# Exploring a nanobody interface through side-chain replacements

The target is a bacterial polymerase beta nucleotidyltransferase domain-containing protein.

Target sequence: MVTEIYINRIKEILQKHLTNNEKVFIFGSSVDGEKFGDVDLAVVSEQSVDERIMRQIREDLEESTLPYKFDLVDINQTNDPFRTRVLNGPKLWII

Starting nanobody, numbered sequentially along the chain: QVQLVESGGGLVQPGGSLRLSCAASGFTFSDYAMNWVRQPPGKGLEWVSAISESGDYVYYADSVEGRFTIIRDNDKKMVYLQMTSLKTEDTAVYYCARVEGIFFGSDASLIAPEGQGTQVTVSS

A model of the two together, with the target as the first chain:
Amino acid sequence: MVTEIYINRIKEILQKHLTNNEKVFIFGSSVDGEKFGDVDLAVVSEQSVDERIMRQIREDLEESTLPYKFDLVDINQTNDPFRTRVLNGPKLWII
Amino acid sequence: QVQLVESGGGLVQPGGSLRLSCAASGFTFSDYAMNWVRQPPGKGLEWVSAISESGDYVYYADSVEGRFTIIRDNDKKMVYLQMTSLKTEDTAVYYCARVEGIFFGSDASLIAPEGQGTQVTVSS
């Protein structure tokens, strides 16, 4: 579970590196058995995001005070079964 | 004491619309994310939608995305579910539930309804 305060901090980190052309959503994963859950983030754009930008975002999320383990993916860099499952599943758009 | 009272259910034809209401009392409403969950006949709970504490973030099950809208009014301590383009598959008892933060996942068993629910029946 993620409170709105933490969602807003995640959004601030993302917006330091992304442009107005990308959208981002959080998608469901189990948080079972962990003190803090995983947060899975997907970036959606017409073109793949530069990998250097993606690494910078991952580093900023990892060095933040946020109590989550983050997984960040670019939808354009995922295989079709994964992409279909994630895009057809529950999503929380934050950008 | 915490109370959540659901209302607005009824019998409607496929393609029809309903608006469900949930009146909250006995807790600080604006501190909680609110959810709708439903129980279809003979099945377990199914998560439907969530709205963050201020209402800035909304979240829907894929089966209802584009057809249902969750809204909250923190001044009136109300949460609503506006349902359109109803299908027979939407037939269920609908409950609202409070959670600390937005729940991510498909397992509605982690969400505990506190009210009696309101019956929605979609049938021709």

All structures and effects on binding are computed, so treat them as plausible estimates rather than measurements.

## Design 1

What happens when the starting binder receives Y57I and V99I?

Prediction: The pair is predicted to diminish binding, so the starting design remains the incumbent, the best so far. Binder Tyr57, in CDR2, lies against target Glu4, Ile7, Asn8 and Ile94 and hydrogen-bonds to Asn8, while binder Val99, in CDR3, meets target Met1. The variant cannot be placed reliably. Isoleucine lacks tyrosine's ring and hydroxyl, a plausible cost, but either replacement could be responsible.

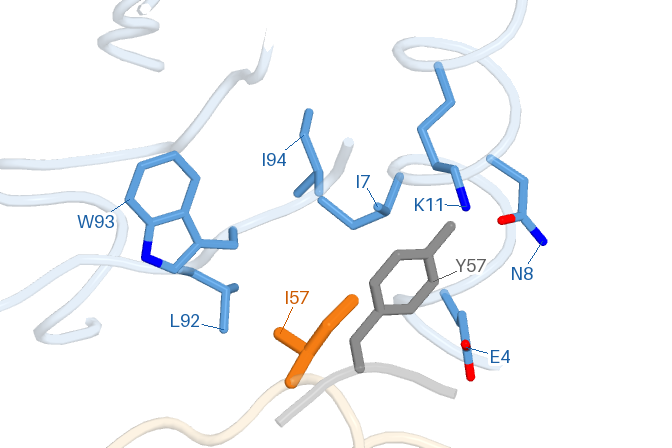
Y57I, with the old side chain gray, the new one orange and target residues, including Glu4, Ile7, Asn8 and Ile94, blue. In every panel, a dashed line is a polar contact in that particular model; the text counts only contacts that most of the models share.

## Design 2

How does the binder fare with Y59E and F103R?

Prediction: It scores below the incumbent and is set aside. Binder Tyr59 rests on target Pro90, Lys91 and Leu92, and binder Phe103 on target Met1. No dependable arrangement emerges for the variant. Both replacements put a charge where an aromatic ring covers the target, which may suit these largely nonpolar contacts poorly.

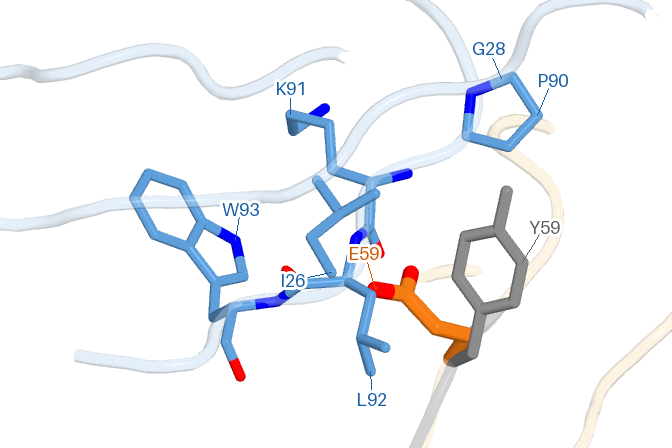
Y59E overlaid on the incumbent's pose, near target Pro90, Lys91 and Leu92.

## Design 3

What does Y59F do on its own?

Prediction: This replacement is predicted to be damaging and is dropped. Phenylalanine keeps the ring that binder Tyr59 lays against target Pro90, Lys91 and Leu92, yet the binding mode becomes uncertain. The hydroxyl therefore seems to matter, although no modelled hydrogen bond explains why.

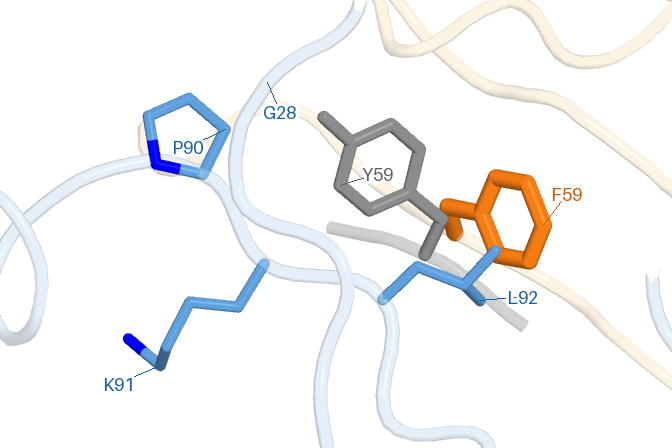
Y59F beside target Gly28, Pro90, Lys91 and Leu92.

## Design 4

What follows from combining S54Q and V58T?

Prediction: The variant is predicted to bind worse, and the incumbent stays. Binder Ser54 hydrogen-bonds to target Glu4 through both backbone and side chain, whereas binder Val58 only grazes target Leu92. The new contacts are unresolved. Glutamine may be too long to reproduce serine's close bond, though its effect cannot be separated from threonine's.

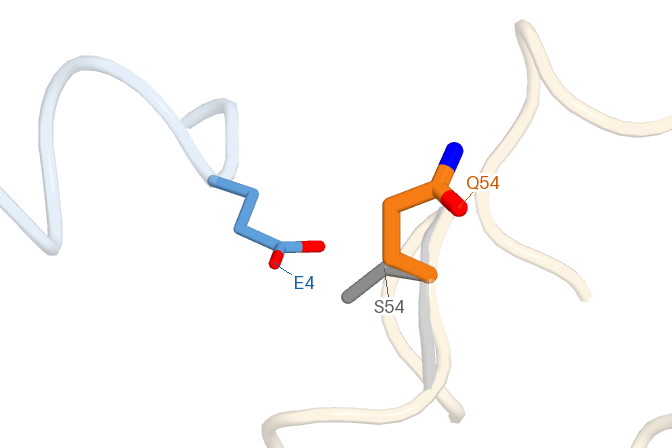
S54Q superimposed on the incumbent's pose, beside target Glu4.

## Design 5

How do Y57F and V99K affect the binder?

Prediction: Together they are predicted to diminish binding, and neither is kept. Phenylalanine lacks the hydroxyl with which binder Tyr57 can bond to target Asn8, and lysine brings a charge to where binder Val99 touches target Met1. Either could be costly, but the variant has no trustworthy placement to inspect.

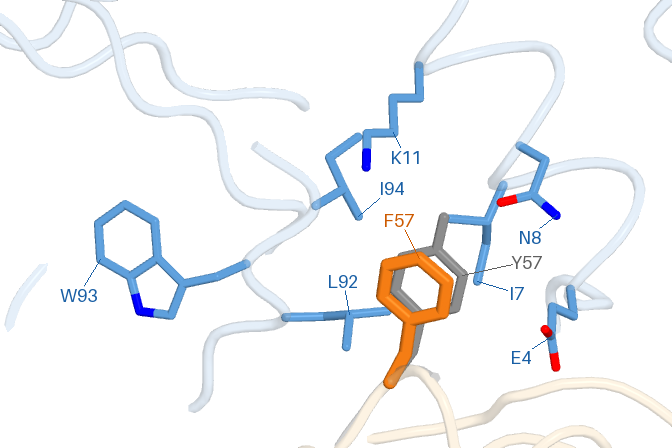
Y57F laid onto the incumbent's pose, near target Glu4, Ile7, Asn8 and Ile94.

## Design 6

What is the effect of E53D with S54V?

Prediction: This design scores below the incumbent and is discarded. Binder Glu53 and Ser54 both make backbone hydrogen bonds to target Glu4, and the serine hydroxyl adds its own. Where the variant sits is unclear. Valine removes that hydroxyl while aspartate retains a negative charge near Glu4, so the pair probably gives up a bond without relieving repulsion.

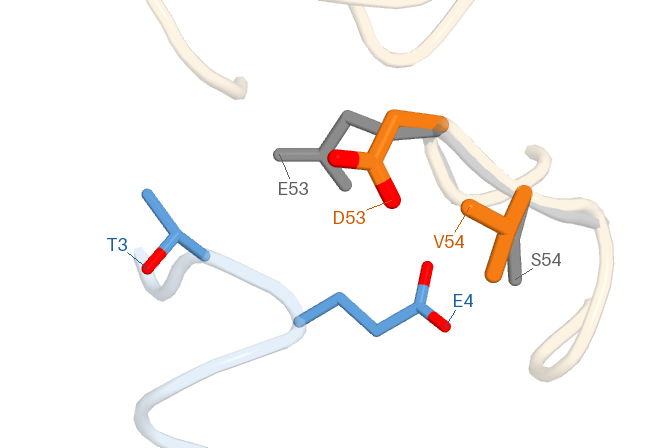
E53D and S54V overlaid on the incumbent's pose, beside target Thr3 and Glu4.

## Design 7

How does E53N alone compare?

Prediction: It is predicted to bind worse, so binder Glu53 stays. That glutamate lies close to the like charge of target Glu4, and a neutral amide might seem a better neighbour. Instead, the variant finds no convincing position on the target. The original contacts do not explain this result.

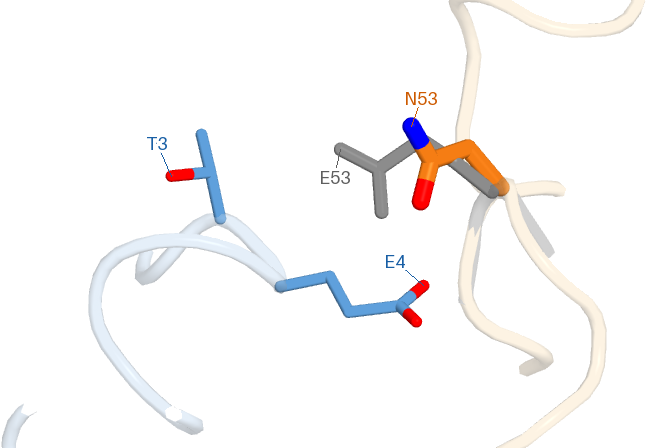
E53N placed on the incumbent's pose, next to target Thr3 and Glu4.

## Design 8

What comes of V58A?

Prediction: The replacement is predicted to be damaging and is not retained. Binder Val58 makes only glancing contact with target Leu92, yet with alanine the complex is poorly defined. Direct contact offers little explanation, so the effect may involve how this residue supports its binder neighbours, Tyr57 and Tyr59.

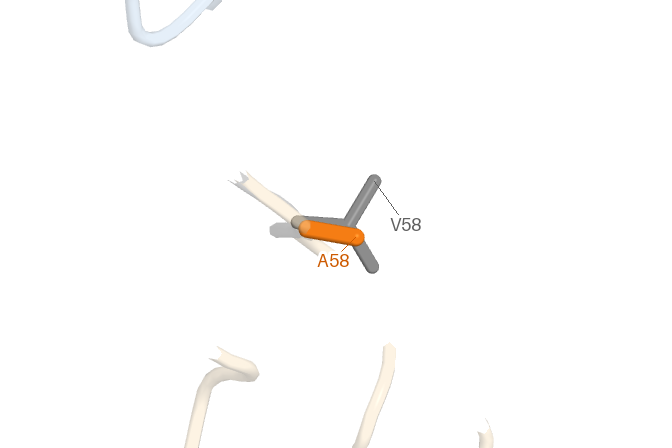
V58A laid onto the incumbent's pose, with no target residue close enough to draw.

## Design 9

What happens with D56S and A112D?

Prediction: The pair is predicted to boost binding, and this design becomes the incumbent. Binder Asp56 holds a negative charge near target Glu4, whereas Ser56 hydrogen-bonds to it. Binder position 112 has no consistent target contact before or after. Exchanging repulsion for a hydrogen bond is an appealing explanation, but neither replacement is tested alone.

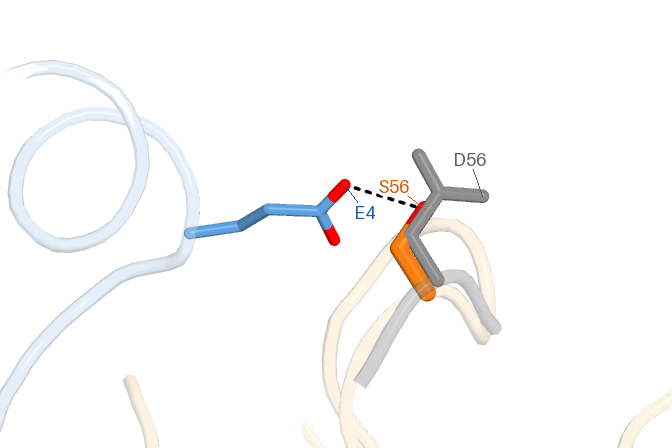
D56S beside target Glu4.

## Design 10

How does the incumbent respond to G101W and D107H?

Prediction: These CDR3 replacements are predicted to diminish binding sharply and are dropped. Binder Gly101 skims target Met1, Val2 and Thr3, while binder Asp107 has no lasting contact. The variant cannot be positioned with confidence. Tryptophan may crowd the target's N-terminus or restrict a loop shape that glycine allows, though histidine could contribute too.

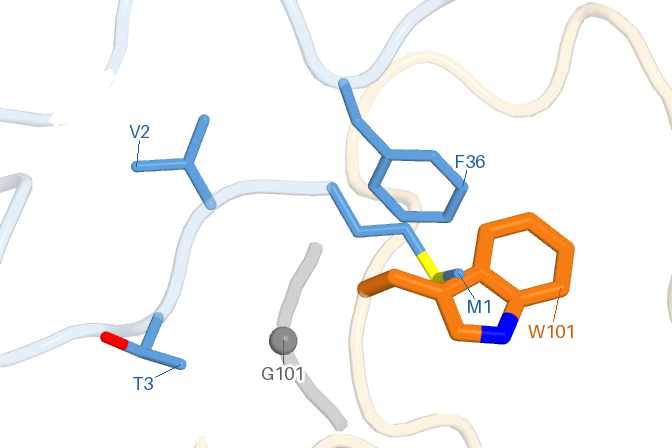
G101W superimposed on the incumbent's pose, near target Met1, Val2, Thr3 and Phe36.

## Design 11

What does D107S do by itself?

Prediction: It is predicted to be tolerated, scoring about level with the incumbent, and is not carried forward. Neither aspartate nor serine at binder position 107 engages the target steadily, which fits a side chain that contributes little to the interface.

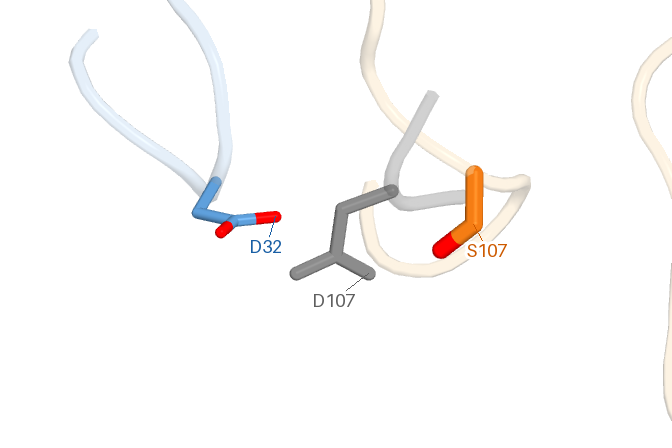
D107S with target Asp32.

## Design 12

Where do V58P and F103Y leave the binder?

Prediction: The combination is predicted to be advantageous, and both replacements join the incumbent. Binder Pro58, like valine, only brushes target Leu92. Binder Tyr103 keeps phenylalanine's contact with target Met1 and also reaches Ser30. Proline may steady the backbone, and a more polar ring may suit the serine, but the gain belongs to the pair.

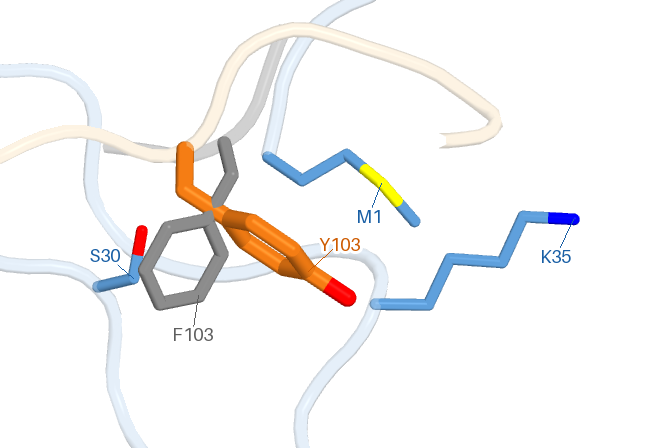
F103Y near target Met1, Ser30 and Lys35.

## Design 13

What is the effect of Y57H?

Prediction: The variant is predicted to bind far worse, and the incumbent stands. Binder Tyr57 covers target Glu4, Ile7 and Ile94 and hydrogen-bonds to Asn8; with histidine, no reliable complex emerges. The smaller, more polar ring probably cannot both cover the isoleucines and reach the asparagine.

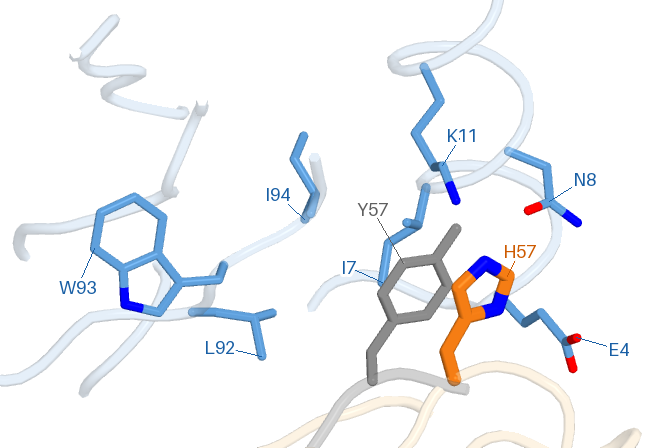
Y57H among target Glu4, Ile7, Asn8 and Ile94.

## Design 14

How do S52M and Y59L fare together?

Prediction: They are predicted to be severely damaging, and neither is kept. Binder Ser52 touches and hydrogen-bonds to target Glu4, while binder Tyr59 lies along target Pro90, Lys91 and Leu92. The variant's contacts are uncertain. Methionine trades a hydroxyl for bulk and leucine lacks a flat ring, so either patch could suffer.

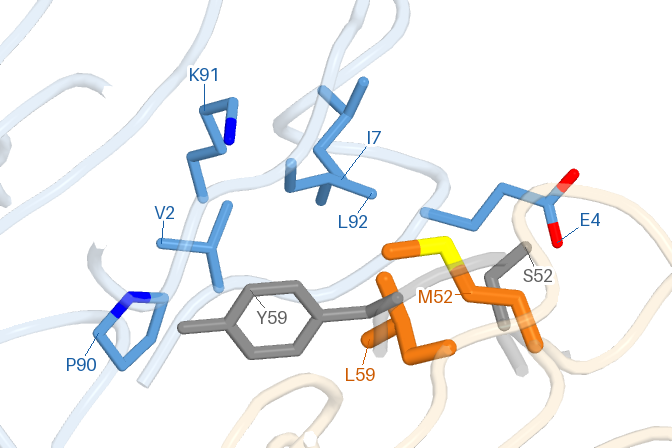
Y59L and S52M with target Glu4, Pro90, Lys91 and Leu92.

## Design 15

What follows from G101Q alone?

Prediction: This design scores far below the incumbent and is set aside. Binder Gly101 contacts target Met1, Val2 and Thr3 only lightly, yet glutamine leaves the binding mode unresolved. Together with the tryptophan variant, this suggests that the position needs glycine's small size or backbone freedom.

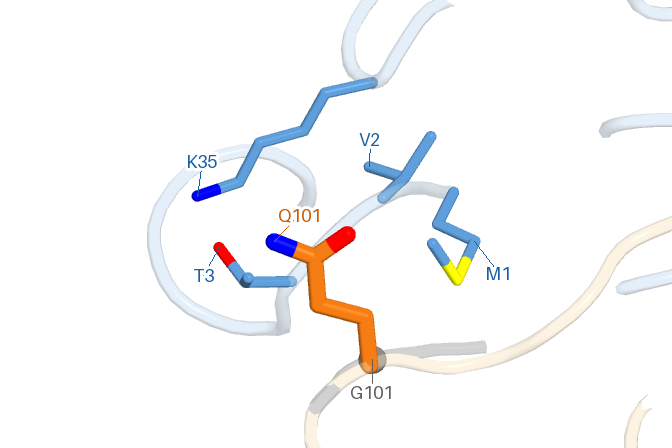
G101Q near target Met1, Val2, Thr3 and Lys35.

## Design 16

What happens when E53H accompanies I102L?

Prediction: The pair is predicted to diminish binding greatly and is discarded. Binder Glu53 hydrogen-bonds to target Glu4 through its own backbone and also bonds to Glu4's backbone. Binder Ile102 pairs backbone to backbone with target Val2 and leans on Leu92. The variant has no credible placement. Histidine may lose glutamate's bond, or leucine's different branching may disturb the loop.

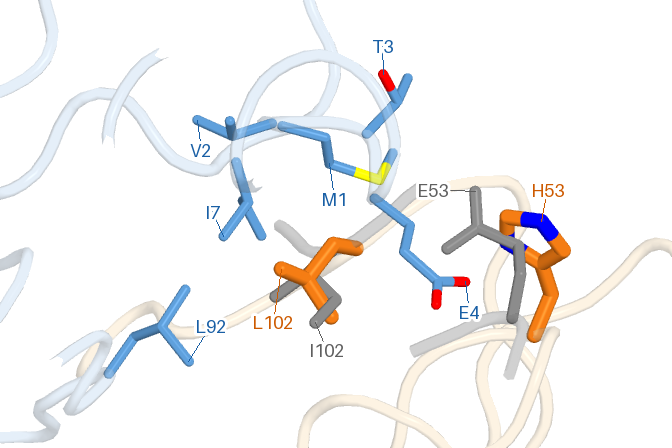
I102L and E53H beside target Val2, Thr3, Glu4 and Leu92.

## Design 17

How does V99L compare with the incumbent?

Prediction: It is predicted to bind better and becomes the new incumbent. Binder Val99 now scarcely reaches target Met1, whereas the longer leucine settles against it. Elsewhere, binder Phe104 gains contact with target Gly28 and a backbone-to-backbone hydrogen bond with Ser29, while binder Tyr103 loses its contact with Met1. The added nonpolar reach appears to suit the methionine and may let CDR3 reseat.

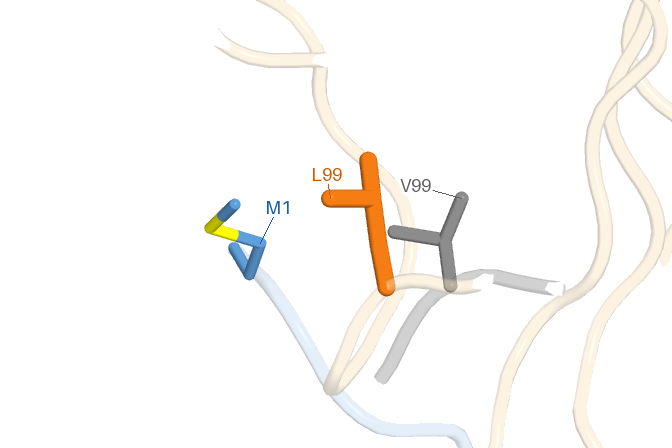
V99L beside target Met1.

## Design 18

What comes of pairing E53Y with Y59N?

Prediction: The variant scores far below the incumbent and is not adopted. Binder Glu53 rests against target Thr3 and hydrogen-bonds with Glu4, and binder Tyr59 covers target Pro90, Lys91 and Leu92. The new interface cannot be modelled reliably. Tyrosine may fit poorly at position 53, and asparagine probably covers too little surface at 59.

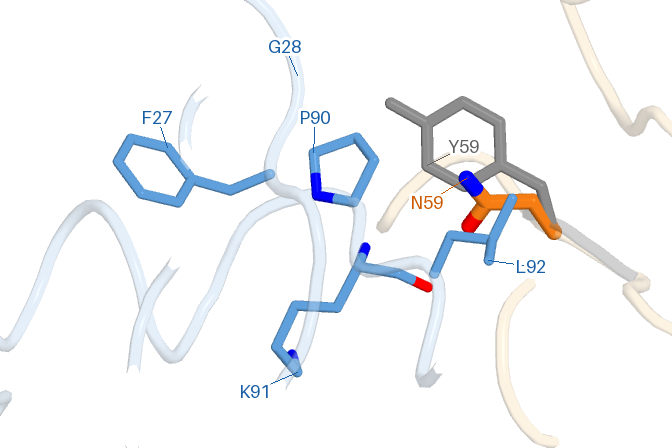
Y59N overlaid on the incumbent's pose, near target Pro90, Lys91 and Leu92.

## What this target wants from a binder

Design 17 is the overall best, carrying D56S, V58P, V99L, F103Y and A112D. It is predicted to bind far better than the starting nanobody, with a confidently modelled interface.

Its sequence: QVQLVESGGGLVQPGGSLRLSCAASGFTFSDYAMNWVRQPPGKGLEWVSAISESGSYPYYADSVEGRFTIIRDNDKKMVYLQMTSLKTEDTAVYYCARLEGIYFGSDASLIDPEGQGTQVTVSS

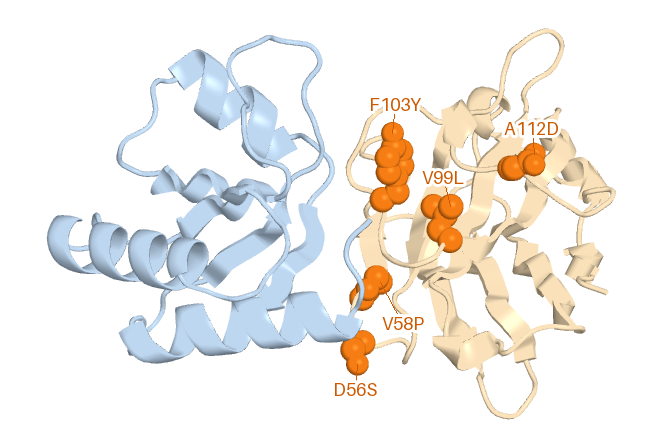
The whole final complex, with the target pale blue, the binder pale orange and side chains that differ from the start as orange spheres.

Around target Glu4, the predictions favor small hydrogen-bond donors: binder Ser52, Ser54 and Ser56. Binder Glu53 is favored despite its charge, so an apparent repulsion is not always worth removing.

They also favor tyrosine at binder position 57, against target Ile7, Asn8 and Ile94, and at 59, along target Pro90 to Leu92. Binder Trp47 also meets Pro90 but is untested.

In CDR3, the preferred arrangement has leucine at 99 against target Met1, and glycine at 101. Binder Ile102 and Phe104 put nonpolar side chains on target Leu92 and form backbone bonds to target Val2 and Ser29, respectively. Binder Pro58 and Tyr103 are supported only as a pair, as are Ser56 and Asp112.

The predictions argue against enlarging binder Gly101 or swapping either Tyr57 or Tyr59, even for a similar ring. Less directly, since the evidence comes from paired replacements, they discourage bulkier side chains at binder positions 52 and 54 and positive charges at 99 and 103.